# Side-chain changes in a minibinder against a DUF3885 domain-containing protein

The starting design was a 77-residue minibinder, modelled with its β-strands lying against a DUF3885 domain-containing protein. All structures and outcomes described here were computational predictions, and none was tested by experiment.

Target sequence, possibly one domain of the protein: MKGELRPLDIARFDVAWNRSWSGCPPATHLLRHRFAEQWVRFHTLPGSKRYASSETERDEILRRHHALLLALLGEATTGCRQTLMAVTCSWSVTSSPTRRDSAVAAAVPRATHWRSDDLATEPGFHSWQHHYASPLTLTDPELDGLLMCVADDMTDGVILTDVNCTWVFHPYDGGAEVLASSRQERDQLAAAYADWLPPVPSET

Starting binder sequence: MIVLVDEIETKDGDKVFLTRFGDSILFRLAYVEKDRISMKQVEEDDFNDEREVRLRGKRFLLIKDGDKFKVKQLPKE

Binder residues Phe17, Ala30, Val32, Ile37 and Met39 gathered around target Phe125, and the last two also met target Trp91. Elsewhere, binder Arg28, Arg36, Lys40, Glu43 and Asp46 formed salt bridges with target Glu122, Asp101, Asp153, Arg41 and Arg50, respectively.

Each mutant was compared with the parent sequence, meaning the best design up to that point. Its changes were carried forward only if it improved on that parent.

## The fourth strand

I37L was best regarded as neutral for predicted binding. Like isoleucine, leucine lay against target Trp91, Ser92, Val93, Phe125 and Ser127 and made a main-chain hydrogen bond with Trp91. This largely nonpolar patch seemed to accept either isomer, and Ile37 was retained.

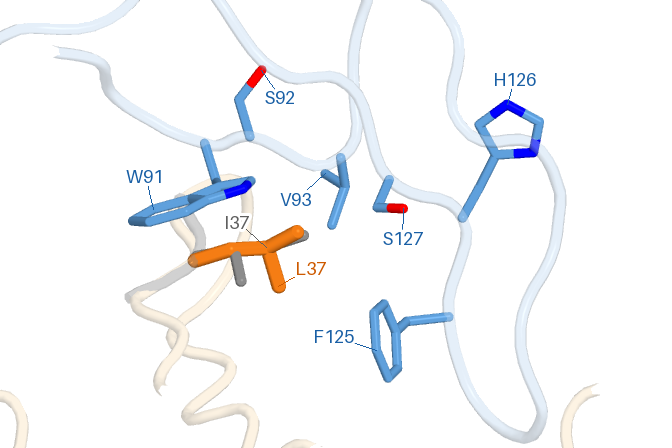
I37L, with the old side chain in gray, the new one in orange, and target residues including Trp91, Val93 and Phe125 in blue. Throughout, dashed lines are the polar contacts of just the one model drawn; the description keeps to bonds found in a majority of the models.

K40E was evaluated for its effect on binding, and the prediction was unfavorable. Binder Lys40 had paired with target Asp153, whereas glutamate placed a negative charge near both Asp153 and Asp173. Exchanging attraction for repulsion probably accounted for the decline.

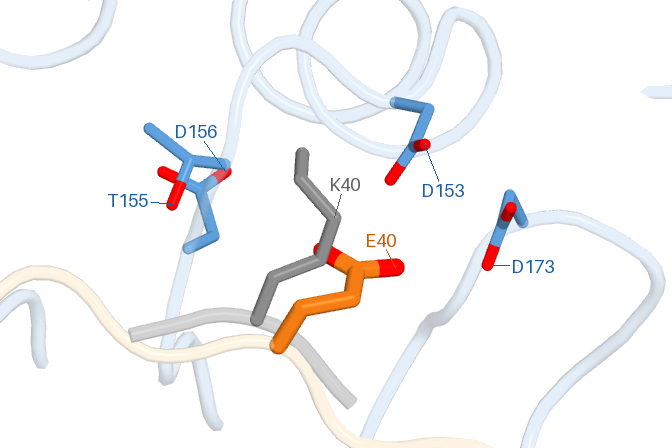
K40E beside target Asp153, Thr155, Asp156 and Asp173.

## The central strands and an adjoining loop

With F17L, predicted target engagement was reduced relative to the parent sequence. On the second strand, phenylalanine had covered target Gly124 and Phe125, but leucine reached only Phe125. Binder Ala30 and Met39 also lost contact with that ring, and Ile37 lost its main-chain bond to target Trp91. Although new contacts formed elsewhere, the result suggested that the broad aromatic side chain helped organize the nonpolar cluster.

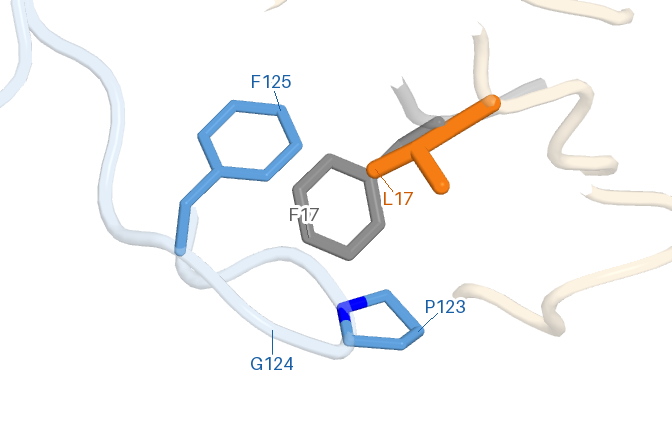
F17L with target Pro123, Gly124 and Phe125.

In the model, L26V appeared to leave the binder no better or worse at binding. The shorter valine on the third strand still rested against target Arg32, so leucine's extra length seemed dispensable. Added contacts from binder Phe21 to target Leu30 and from binder Gln41 to target Thr28 brought no evident benefit.

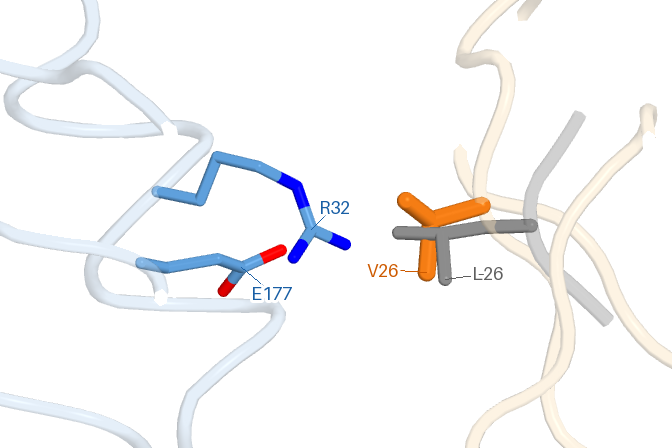
L26V near target Arg32 and Glu177.

D35R amounted to a neutral change in computed binding. The loop aspartate had only grazed target Ser92 and Val93, while arginine settled against Val93 and formed a main-chain hydrogen bond with it. These closer contacts did not translate into an advantage, and Asp35 stayed.

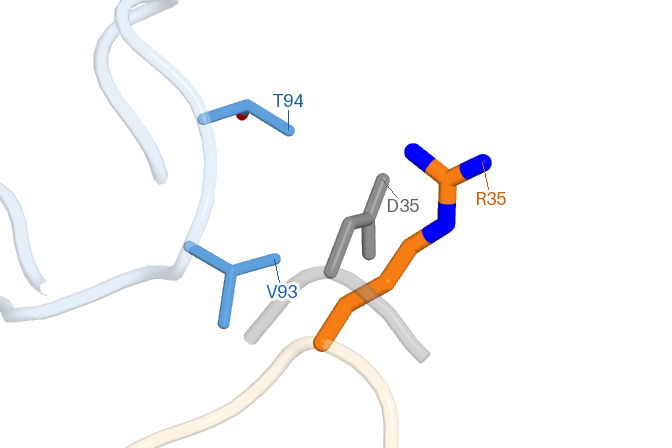
D35R alongside target Val93 and Thr94.

When M39W was assessed, the predicted effect on binding was unfavorable. Methionine on the fourth strand had touched target Trp91 and Phe125; tryptophan instead met His29 and Leu119, and the binder shifted on the target. Binder Ile2, Phe17 and Ala30 lost their respective contacts with target Pro123, Gly124 and Phe125. The rigid indole was probably too bulky for a space that suited flexible methionine.

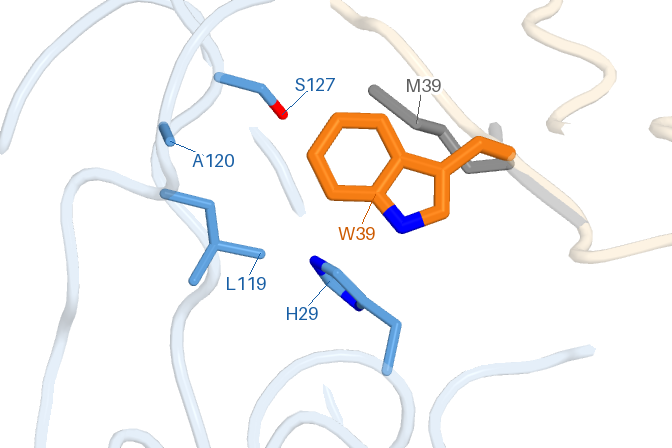
M39W, with the old binder superimposed on the new pose, near target His29, Leu119, Ala120 and Ser127.

The joint effect of R28E and R54E was a large reduction in predicted engagement. Arg28, on the third strand, had leaned on target His29 and formed a salt bridge with Glu122, while Arg54, on the fifth, had only brushed target Asp153. The mutant could not be placed reliably on the target, so its contacts were unknown. Both changes put acids where the binder had faced acids, making repulsion plausible, but their contributions could not be separated.

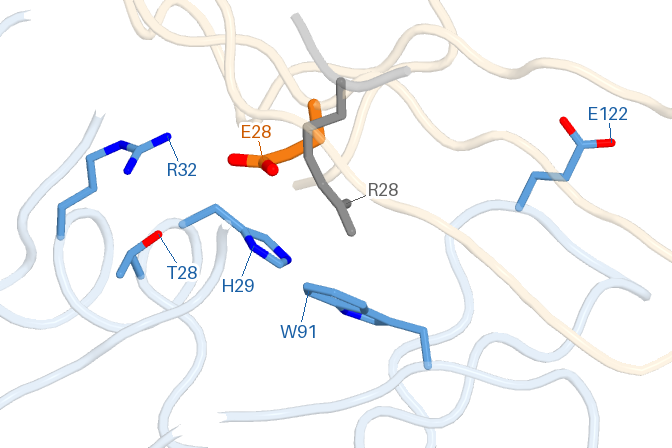
R28E with target residues including His29, Arg32 and Glu122.

## The first strand and the polar contacts

L4D appeared to leave the modelled binder better at binding the target. Aspartate, like leucine, contacted target Pro123 from the first strand. Farther away, binder Lys40 and Glu43 came to rest against target Asp156 and Arg41, and binder Arg51 bonded to the backbone of target Ser48. Backbone hydrogen bonds from binder Ile37 and Gln41 were lost. The local contact did not explain the gain, but this mutant became the parent sequence.

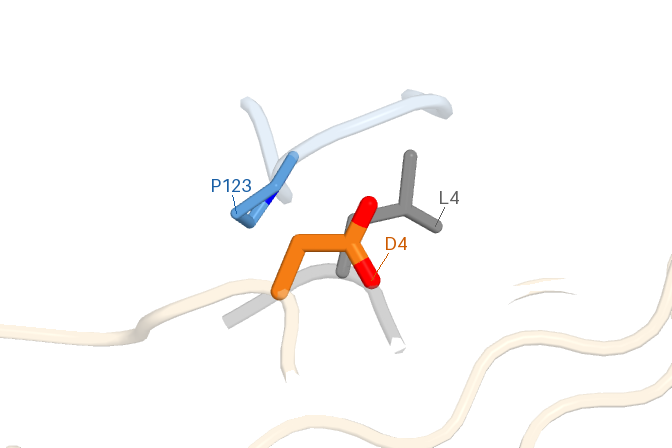
L4D next to target Pro123.

R36K could be considered neutral for predicted binding. Lysine preserved the salt bridge from this binder loop to target Asp101, suggesting that either positive side chain could serve. Arg36 was kept.

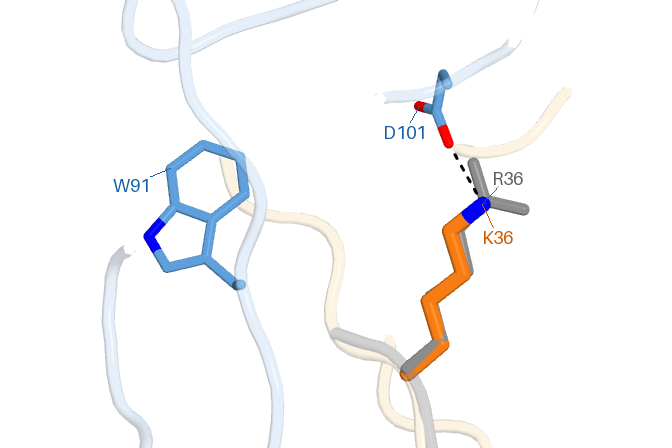
R36K with target Trp91 and Asp101.

Q41N was evaluated next, and the binding prediction was favorable. In the parent sequence, this fourth-strand glutamine hydrogen-bonded to target Glu177. Asparagine, one methylene shorter, bonded to target Thr28 instead, and neighboring binder Lys40 gained a salt bridge with target Asp156. The shorter amide may have let the strand sit more comfortably against the acidic patch. Q41N was carried forward with L4D.

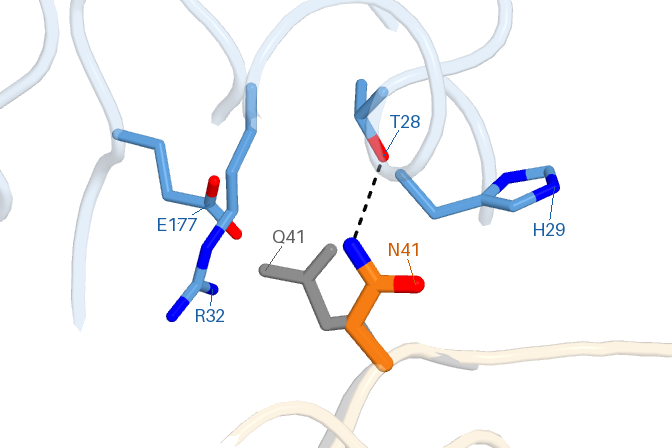
Q41N among target Thr28, His29, Arg32 and Glu177.

After V53I, computed engagement was comparable to that of the parent sequence. Both β-branched side chains lay against target Arg50 from the fifth strand, and the additional carbon found no new partner.

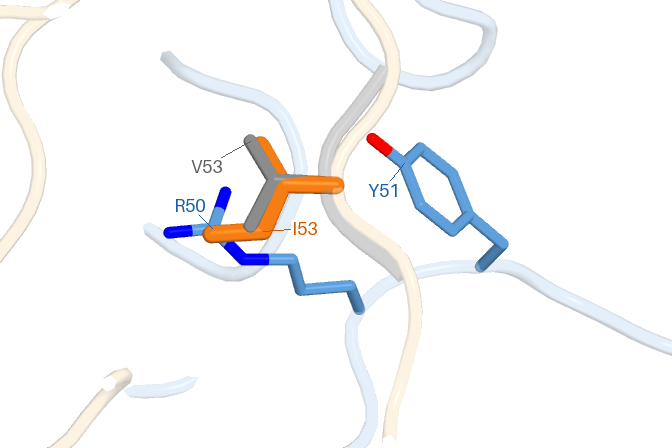
V53I beside target Arg50 and Tyr51.

As modelled, I2K seemed neither to strengthen nor to weaken binding. Isoleucine on the first strand had touched target Glu122; lysine kept that contact, added a salt bridge to it and reached Pro123. The cost of removing water from the charges may have offset their attraction, and Ile2 remained.

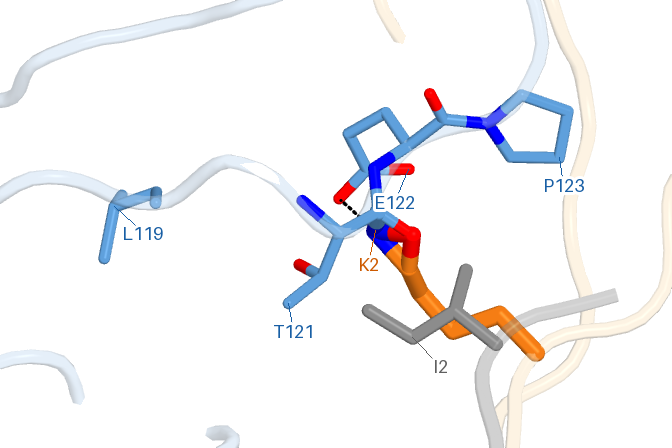
I2K near target Leu119, Thr121, Glu122 and Pro123.

R51E was best viewed as neutral for expected binding. The loop arginine had hydrogen-bonded to the backbone of target Gly47 and Ser48, whereas glutamate paired with target Arg50. Binder Asp46 replaced Asp45 as a partner of target Arg41, binder Ile37 regained its main-chain bond to target Trp91, and binder Val53 parted from target Arg50. Gains and losses apparently balanced, and the change was not adopted.

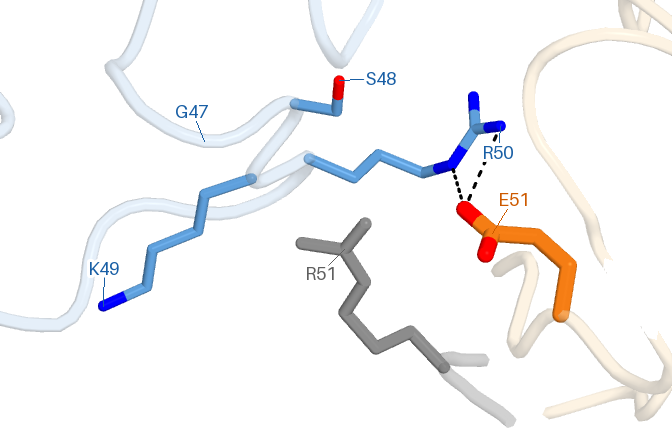
R51E with target Gly47, Ser48, Lys49 and Arg50.

## Around target Pro123 and the basic surface

D4L and I25P were assessed together, and their predicted effect on binding was favorable. The restored leucine contacted target Pro123 as aspartate had, and proline in a binder loop remained, like isoleucine, at the very edge of target Arg32. Binder Lys40 and Arg51 gained close contacts with target Asp173 and Ser48, and Lys40 no longer lay near the like charge of target Arg50. Binder Arg28 lost a hydrogen bond to target His29, and binder Ile37 lost contact with target Phe125.

Proline may have stiffened the loop, but neither change was tested alone in this background, and the opposite change at position 4 had helped earlier. The gain could therefore be assigned only to the pair, and both entered the parent sequence.

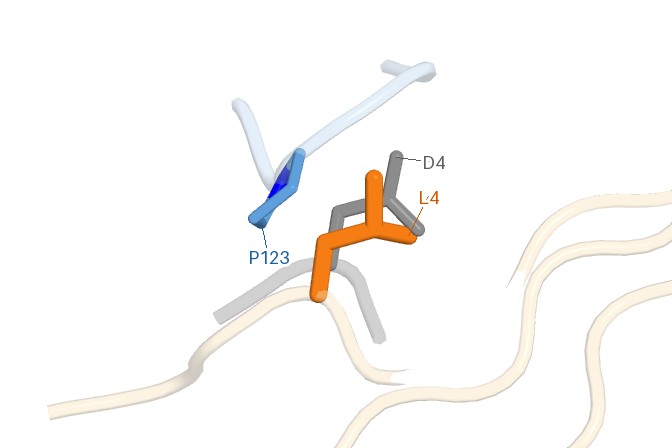
D4L next to target Pro123.

With F17Q and D46L combined, predicted engagement fell far below that of the parent sequence. Glutamine kept contact with target Phe125 but not Gly124. In the binder helix, leucine still touched target Arg50 but could not form aspartate's salt bridge. Among other rearrangements, binder Arg28 lost its bridge to target Glu122, and binder Leu4 and Ile37 separated from target Pro123 and Trp91. Loss of the aromatic ring plausibly contributed, as with F17L, although the share of each change was unresolved.

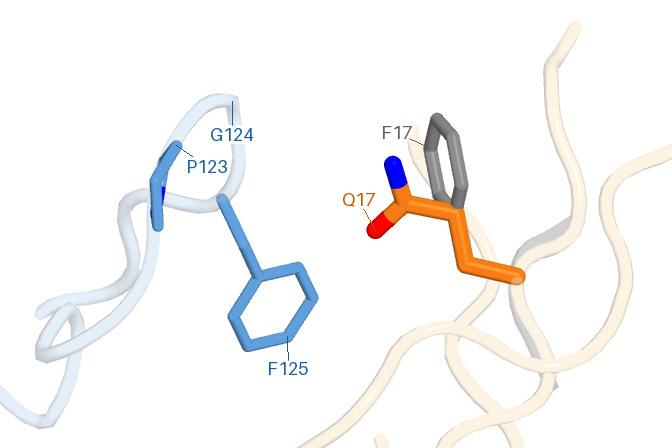
F17Q with target Pro123, Gly124 and Phe125.

In the model, E43F appeared to leave binding about where it had been. The fourth-strand glutamate had formed salt bridges with target Arg32 and Arg41 while lying near the like charge of Glu177. Phenylalanine instead lay against target Trp39, Arg41, Tyr172 and Glu177. Aromatic packing and relief of repulsion may have compensated for the lost bridges, and Glu43 was retained.

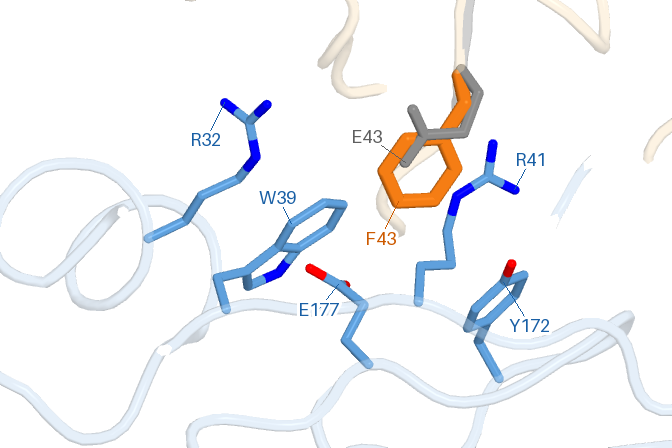
E43F among target Arg32, Trp39, Arg41, Tyr172 and Glu177.

## The interface as a whole

The best design was the mutant produced by D4L and I25P. Because position 4 had returned to leucine, it differed from the start only by I25P and Q41N. It was predicted to bind far better than the starting design, and its interface was modelled with confidence.

Final binder sequence: MIVLVDEIETKDGDKVFLTRFGDSPLFRLAYVEKDRISMKNVEEDDFNDEREVRLRGKRFLLIKDGDKFKVKQLPKE

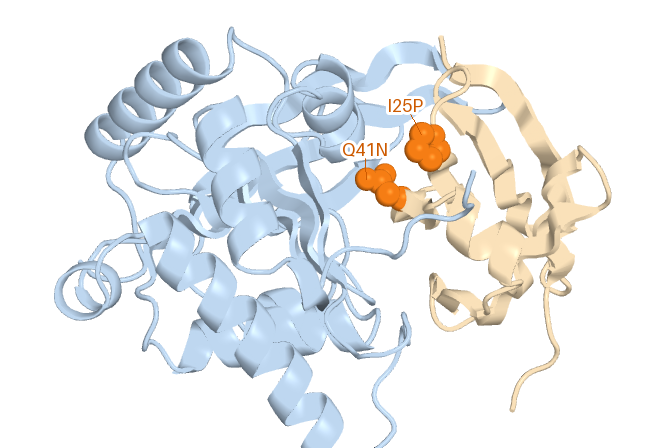
The final complex, with the target in pale blue, the binder in pale orange, and side chains that differ from the start as orange spheres.

The predictions favored a closely fitted nonpolar cluster around target Phe125 and Trp91. On the binder, this meant an aromatic ring at position 17, flexible methionine at 39 and either isoleucine or leucine at 37, flanked by Ala30 and Val32, which were never varied. They also favored a positive side chain at binder position 40, facing target Asp153, Asp156 and Asp173, with the short amide of Asn41 reaching target Thr28. Binder Arg28 opposite target Glu122, Arg54 near target Asp153, Asp46 opposite target Arg50, and the loop residue Pro25 belonged to the preferred arrangement, although the evidence for each came from paired changes.

Binder positions 2, 26, 35, 36, 43, 51 and 53 tolerated the alternatives tried, and position 4 showed no consistent preference, so an added contact did not by itself imply better predicted binding. The changes the predictions argued against were removing the ring at position 17, crowding position 39 with a bulky side chain, and placing acids opposite the target's acidic residues.